The target was 2-dehydro-3-deoxy-6-phosphogalactonate aldolase from Lentisphaerota.

Target sequence: MKSFEECLKECPLVAILRGITPGEVEDVCDVLYESGVRLLEITLNTSDALECIDIAVRHAGNRMRIGAGTVLTPDDVVRVHGHGGSFIISPNTDVSVIRKTRELGMISMPGFFSPSEAFTAMAAGATYLKLFPAGSLGASYVKDLKAVIKTPIFAVGGVNKDNLASFMKVCIGAGIGSFFYKPGKTLAEIRAGADEMIAVLRDGK

Starting minibinder sequence: NFGLSPEMTEEELVRAFRERLAEFEDIFDSTPDDTLPGGRPGPTPADKEAAAPRFLEFLARFNEVMEEVEERARQ

The predicted pose of the binder on its target:
């Protein structure tokens, strides 16, 4: 079974599956895996999110890492853990969420904006940091933050084929949402988008 | 106040936050090639730039309210 870190090394992109349904999960996992994606985030504002996590972990957990996004409470962390999720992404800096995540041996990636929030997250034990909305804030903001922040940063929100290379110069990874998946996309559309983003990633090295 | 109130239960607050958060995430995760509900074009860079400060206010409000709710629960 591959660790989060091994999956990240193979492909530093997190596919964000907002609004996915249980009937889609297995096929979407397969398509994304075949394109090279190794990290899947199922957001808790998705209907049936915990069922989708359970299906994804059973189907693809031996070759991909499955985590949850939009995780707002320690109880949410416990529920995700109970369904086999292995990493927790949150939109904010909440110490109780970070601490529970780490207590359960999971990867913690809380959202932050300011250096003060980043230091709070790091002191609570965050494994990575999430900058959202990265596209609006820019890769130069991340570069400046790295003067004082040593915890690796994921760029999420507004990361696209035009700016991915600039973010990958300063970030350890990126979260990609609707370009990979949104409700109503066919498997062929999902594959085409994933293949395109992976090609951009590899060209930008 | 984004529909977030310290008088809410934790469950009410989480639900309210998730509903509002989904709107912001749709804006920021979409590309110009995406189509919004109703066939509208996806958000422009200017749309995202206008939404970014509101999103940061939304997060700050949630953190403030959640701290008050958690403090009340510890009493």
């Amino acid at each position: 079974m591959k660790s989060f870190e091994e999956c990240l090394k193979e492909c530093p992109l997190v596919a964000i599956l907002r609004g996915i349904t249980p009937g889609e999960v297995e096929d979407v996992c397969d398509v994304l895996y075949e394109s090279g994606v190794r990290l899947l985030e199922i957001t808790l504002n998705t209907s049936d999110a915990l069922e989708c996590i359970d299906i994804a972990v059973r189907h693809a957990g031996n070759r991909m890492r499955i985590g949850a996004g939009t995780v707002l409470t320690p109880d949410d962390v416990v529920r995700v853990h109970g369904h086999g999720g292995s990493f927790i992404i949150s939109p904010n800096t909440d110490v109780s969420v970070i601490r529970k995540t780490r207590e359960l041996g999971m990867i913690s990636m809380p959202g932050f904006f300011s250096p003060s929030e980043a230091f709070t997250a790091m002191a609570a034990g965050a494994t990575y940091l999430k900058l959202f909305p990265a596209g609006s804030l820019g890769a130069s903001y991340v570069k400046d933050l790295k003067a004082v922040i040593k915890t690796p940063i994921f760029a999420v929100g507004g990361v696209n084929k035009d700016n991915l290379a600039s973010f990958m110069k300063v970030c350890i990874g990126a979260g990609i949402g609707s370009f990979f998946y949104k409700p109503g996309k066919t498997l062929a559309e999902i594959r085409a988008g994933a293949d395109e983003m992976i090609a951009v990633l590899r060209d930008g090295k | 106040n984004f529909g977030l109130s310290p008088e809410m239960t934790e469950e009410e607050l989480v639900r309210a936050f998730r509903e509002r958060l989904a709107e912001f995430e749709d804006i920021f995760d979409s590309t110009p090639d995406d189509t919004l509900p109703g066939g509208r074009p996806g958000p422009t860079p200017a749309d995202k730039e206008a939404a970014a400060p509101r999103f940061l206010e939304f997060l700050a409000r949630f953190n403030e309210v959640m701290e008050e709710v958690e403090e009340r629960a510890r009493q």

All structures and outcomes described here are a model's predictions, plausible but untested by experiment.

In the first step, Phe17→His + Arg18→Leu + Asp33→Arg ranked lower than the starting design and was set aside. In the binder's first helix, Phe17 had rested against target Leu72 and Pro91. Binder Arg18 had lain along target Leu44, Asn45, Thr70 and Leu72, hydrogen-bonding to the Thr70 backbone and forming a salt bridge with Asp76. Binder Asp33, in a loop, had no stable contact. The variant could not be placed reliably on the target, and no single substitution could be blamed.

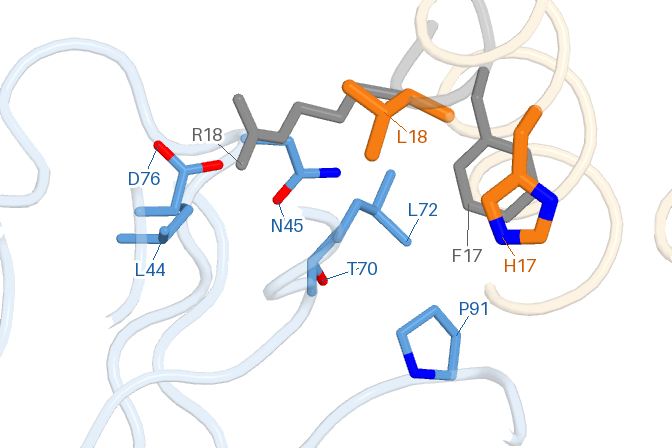
Arg18→Leu and Phe17→His near target Leu72, Asp76 and Pro91, with old side chains in gray, new ones in orange and target residues in blue. In every panel, a dashed line is a polar contact in that particular model; the text counts only contacts that most of the models share.

Leu59→His, in the second helix, left predicted affinity about the same. Leucine had only grazed target Pro91, whereas histidine met Asn92 and Glu117. Both His59 and binder Asn63 gained hydrogen bonds to Glu117, perhaps only repaying the cost of removing water from these polar groups. Leu59 was retained.

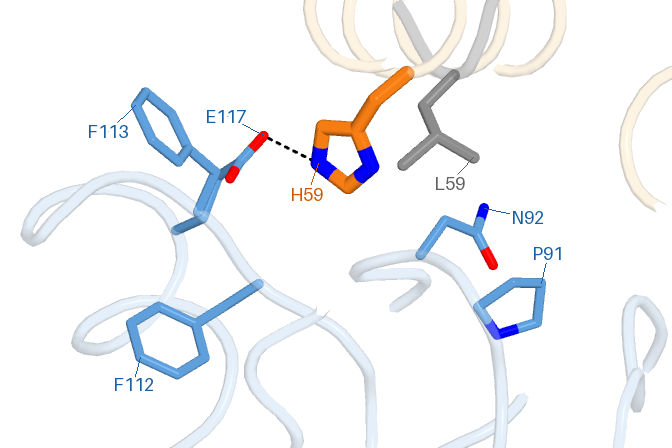
Leu59→His near target Pro91, Asn92 and Glu117.

With Phe17→Trp, predicted affinity fell, and the substitution was dropped. Phenylalanine had fitted against target Leu72 and Pro91, but the tryptophan variant had no dependable binding geometry. The larger indole ring may have been too bulky for this nonpolar patch.

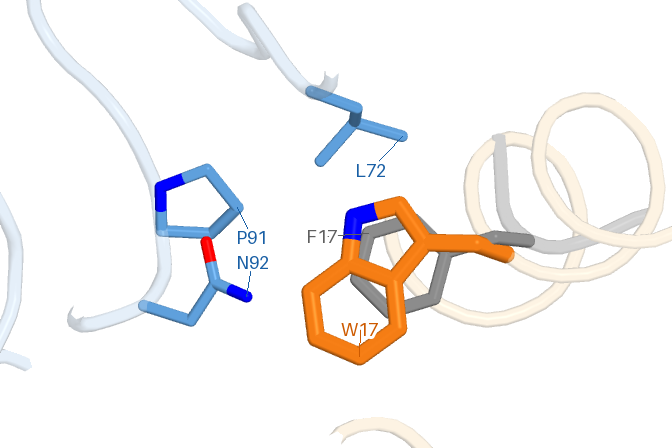
Phe17→Trp beside target Leu72, Pro91 and Asn92.

The loop substitution Ser30→Ala made no appreciable difference to the ranking and was not kept. Serine had brushed target Ser178 and alanine made no lasting contact, suggesting that the hydroxyl contributed little.

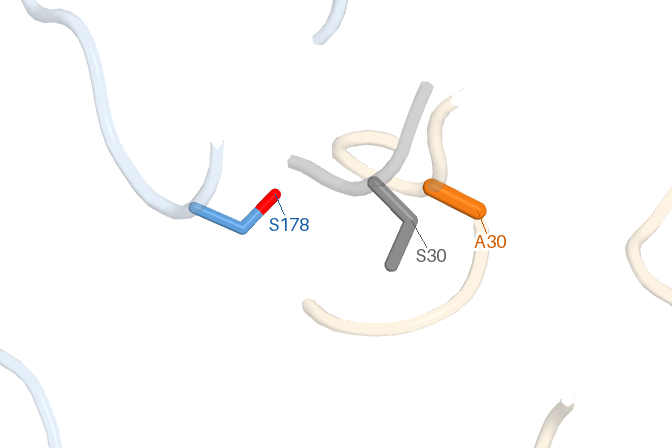
Ser30→Ala beside target Ser178.

Glu25→Tyr + Asp29→Arg + Ala52→Leu was predicted to destabilize the complex and was discarded. Glu25 and Asp29, in the binder's first helix, had both formed salt bridges with target Arg18, while Ala52 in the second helix had scarcely reached target Pro133 and Ser136. The variant's placement was uncertain. Removing both acids and bringing a positive charge toward the target arginine was a plausible cause, although this step did not separate the substitutions.

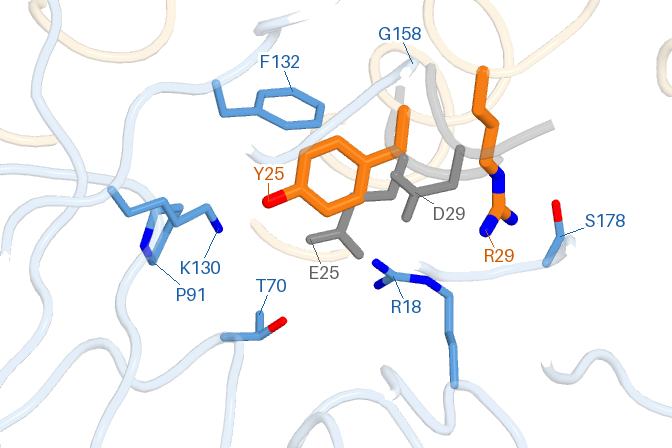
Glu25→Tyr and Asp29→Arg near target Arg18, Phe132 and Ser178.

Glu25→Gln ranked level with the starting design, which remained the best design so far. Glutamine preserved the packing against target Arg18 and Phe132 and replaced the salt bridge to Arg18 with a hydrogen bond. A neutral polar side chain apparently sufficed, at least with binder Asp29 present.

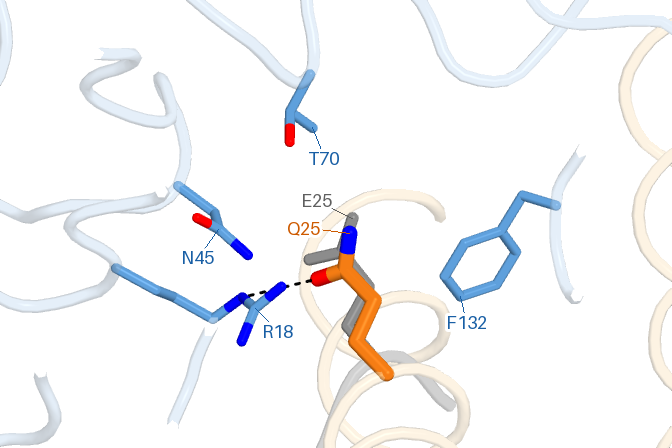
Glu25→Gln with target Arg18, Asn45 and Phe132.

Predicted affinity also held steady with Phe28→Val, which was not adopted. The smaller side chain still reached target Phe132, Pro133 and Gly157 from the first helix. Its backbone hydrogen bond to target Gly158 disappeared, as did the contact of binder Phe55 with Pro133, but binder Asp29 gained a bond to the Gly158 backbone that may have compensated.

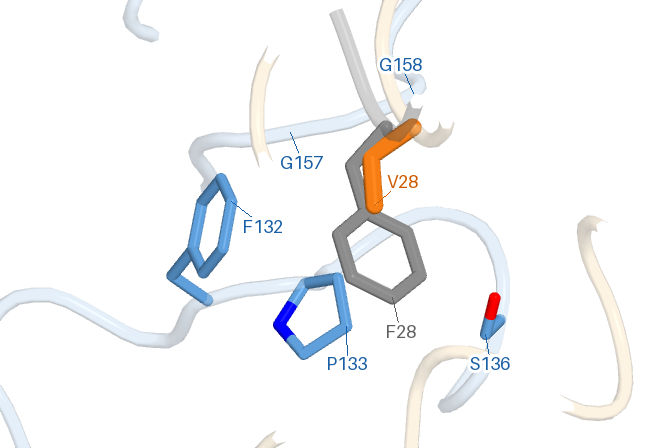
Phe28→Val near target Phe132, Pro133, Gly157 and Gly158.

The modelled interface neither improved nor deteriorated appreciably with Leu56→Trp. This second-helix leucine had leaned on target Phe113, and tryptophan extended the contact to Pro133 and Leu137. The contacts did not explain why broader coverage brought no benefit, and leucine stayed.

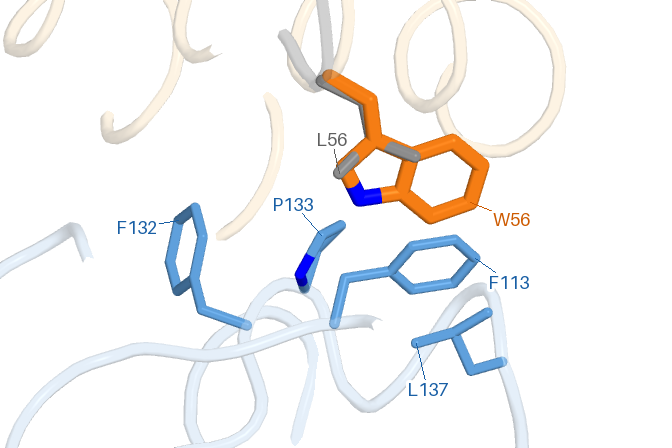
Leu56→Trp with target Phe113, Pro133 and Leu137.

Arg18→His + Leu21→Glu + Asn63→Ser ranked about the same as the starting design and was not carried forward. His18 touched target Asn45 and Thr70 but lacked arginine's salt bridge and its bond to the target backbone. In the same helix, Glu21 gave up leucine's contact with target Pro91 and hydrogen-bonded to Thr70, while Ser63 maintained the second helix's bond to target Asn92. Among other shifts, binder Asp29 exchanged its salt bridge with target Arg18 for a bond to the Gly158 backbone. Gains and losses may have cancelled.

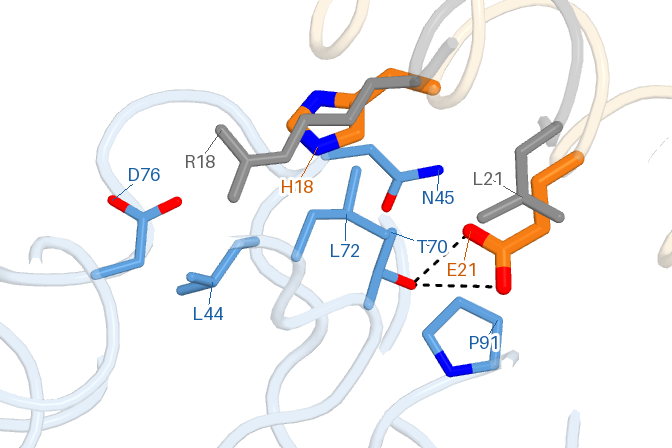
Arg18→His and Leu21→Glu near target Asn45, Thr70, Asp76 and Pro91.

With Ala52→Leu alone, predicted affinity rose sharply, and the variant became the best design so far. Leucine settled against target Pro133, which alanine had hardly reached. Binder Phe28 gained contact with target Ser136, and binder Asp29 bonded to the Gly158 backbone while losing its salt bridge with target Arg18. The longer nonpolar side chain probably filled a gap beside the proline ring. This result also suggested that the earlier decline of a variant containing Leu52 arose from its substitutions at positions 25 or 29.

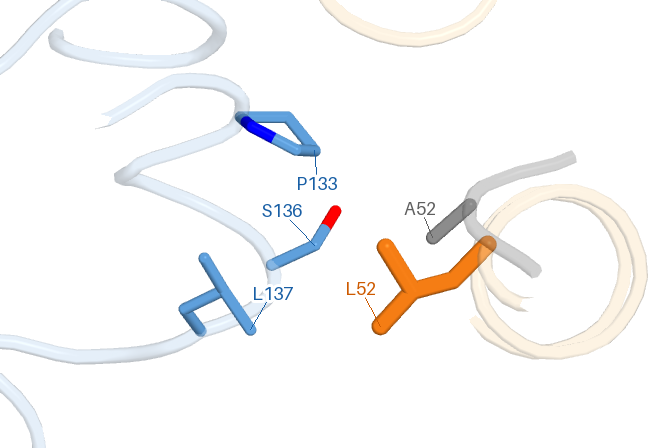
Ala52→Leu beside target Pro133, Ser136 and Leu137.

Added to that design, Leu59→Ile was predicted to stabilize the complex further and was kept. Leucine had lightly touched target Pro91, and isoleucine lightly touched both Pro91 and Asn92. Its branching closer to the backbone may have suited this surface, but so small a change in contacts did not clearly explain the gain.

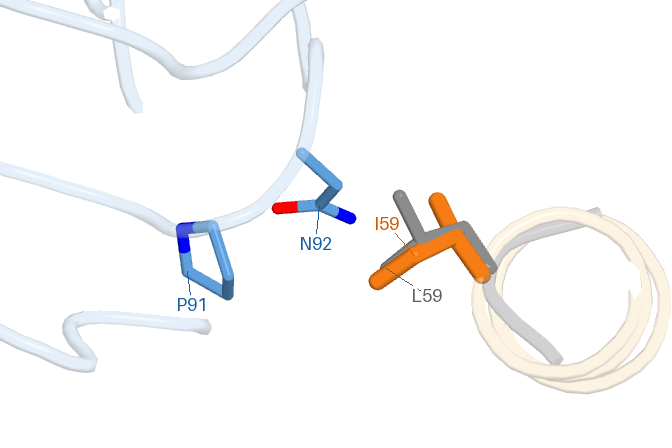
Leu59→Ile beside target Pro91 and Asn92.

Predicted affinity increased with Leu21→Ile + Glu68→Arg + Glu70→Arg, and all three substitutions entered the best design so far. In the second helix, Glu70 had placed a negative charge near target Asp94. Arg70 instead formed a salt bridge with Asp94 and hydrogen bonds to target Ser96 and the Leu72 backbone. Ile21 kept contact with target Pro91 but not Thr70, and position 68 made no persistent contact before or after. Turning repulsion into attraction at position 70 was the likeliest explanation, though it was not tested alone.

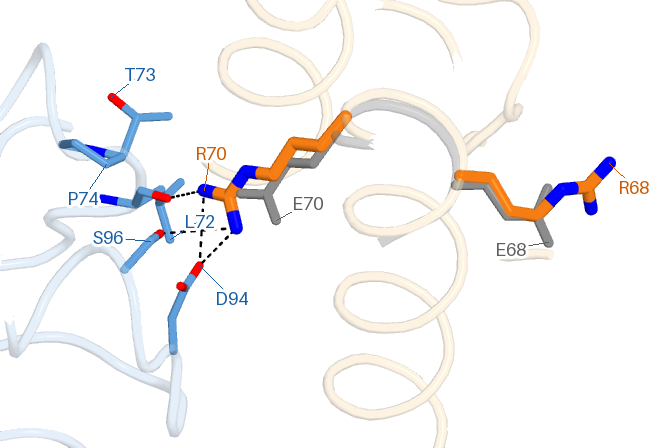
Glu70→Arg and Glu68→Arg, shown with target Leu72, Asp94 and Ser96.

The modelled interface deteriorated with Glu10→His + Ser30→Tyr + Arg70→Met, so none was retained. His10, in the first helix, stayed against target Thr73 and removed a negative charge near Asp75, while Tyr30 reached target Ser178 and Lys182. Met70, however, lost all of arginine's polar contacts. Binder Val14 also parted from target Leu72, and binder Asp29 lost its bond to Gly158. The decline was consistent with a role for Arg70, without isolating it.

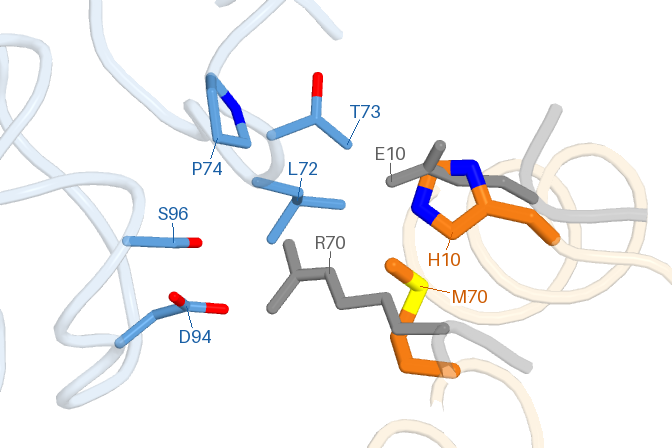
Arg70→Met and Glu10→His near target Leu72, Thr73, Asp94 and Ser96.

Arg18→Gln + Asp29→Glu + Leu52→Val left the ranking essentially unchanged and was not adopted. Of arginine's partners, Gln18 retained only target Asn45. Asp29, which in the best design so far again paired with target Arg18, gave way to a glutamate that bonded only to the Ser178 backbone. Val52 merely skimmed target Pro133, Ser136 and Leu137. The thinner contacts did not account for the level outcome, particularly given the earlier effect of Leu52.

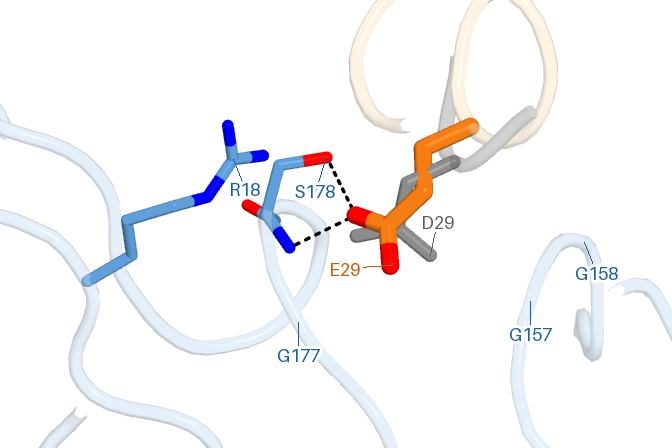
Asp29→Glu near target Arg18, Gly158 and Ser178.

After Thr31→Ser, predicted affinity was much as before, and threonine was retained. This loop residue had only marginal contact with target Asn160, and serine had none that persisted, so the methyl group seemed to matter little.

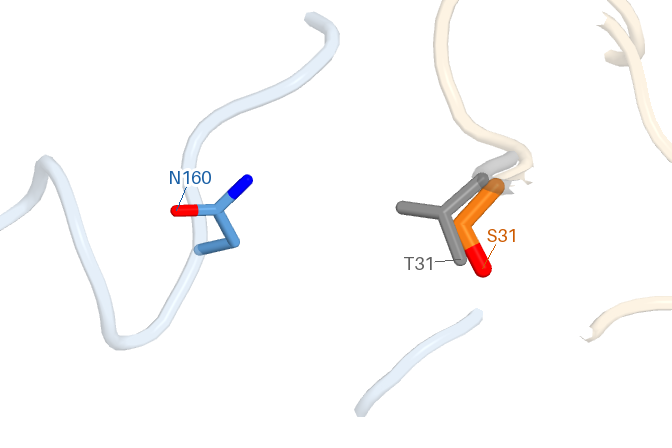
Thr31→Ser beside target Asn160.

Glu10→Asp + Arg18→Glu + Phe55→Met decreased predicted affinity and was rejected. The shorter Asp10 no longer reached target Thr73. Glu18 touched only target Asn45, and its negative charge could not pair with Asp76. Met55 preserved the second helix's contacts with target Phe132 and Pro133. Elsewhere, binder Ile21 lost target Pro91, and the backbone of binder Asp29 lost its bond to Ser178. Because variants with histidine or glutamine at position 18 had been tolerated, charge reversal may have mattered more than loss of the salt bridge, although the other substitutions could have contributed.

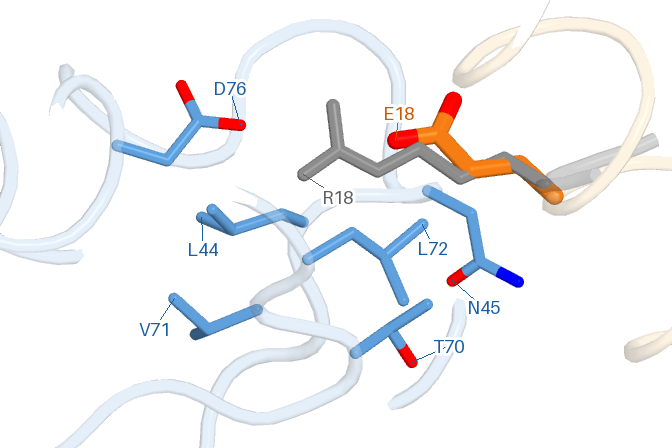
Arg18→Glu near target Asn45, Thr70 and Asp76.

The best design overall carried Leu21→Ile + Ala52→Leu + Leu59→Ile + Glu68→Arg + Glu70→Arg. It ranked far higher than the starting design, and its interface was predicted with confidence.

Final sequence: NFGLSPEMTEEELVRAFRERIAEFEDIFDSTPDDTLPGGRPGPTPADKEAALPRFLEFIARFNEVMERVRERARQ

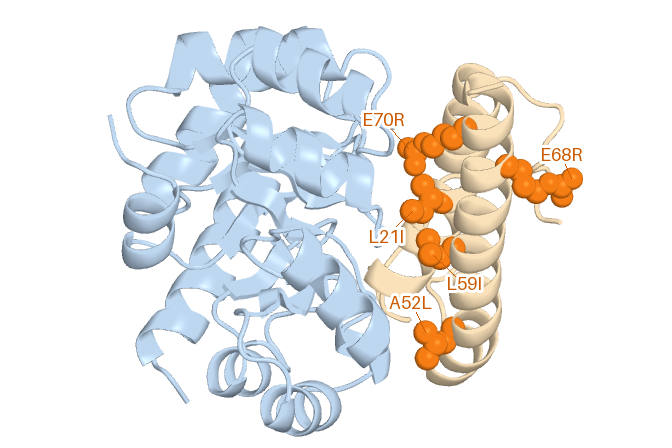
The whole final complex, with the target in pale blue, the binder in pale orange and side chains that differ from the start as orange spheres.

Against this target, the predictions favored nonpolar coverage of two patches. Binder Val14, Phe17, Ile21 and Phe62 covered target Leu72 and Pro91, with Ile59 alongside at Asn92. Binder Phe28, Leu52, Phe55 and Leu56 covered target Phe113, Phe132 and Pro133. Leucine over alanine at position 52 and isoleucine over leucine at position 59 were the only gains shown by single substitutions.

Around these patches, the predictions favored complementary polar groups: binder Arg70 facing target Asp94, binder Arg18 facing target Asp76, binder Glu25 and Asp29 facing target Arg18, and a hydrogen-bonding side chain at position 63 for target Asn92. Some of these had latitude, since variants with glutamine at position 18 or 25 ranked about the same, and extra contacts from His59 or Trp56 brought no advantage. The predictions disfavored tryptophan at position 17. On the less certain evidence of combined substitutions, they also disfavored His17 together with Leu18, an acid at position 18, Tyr25 together with Arg29, and the loss of arginine at position 70.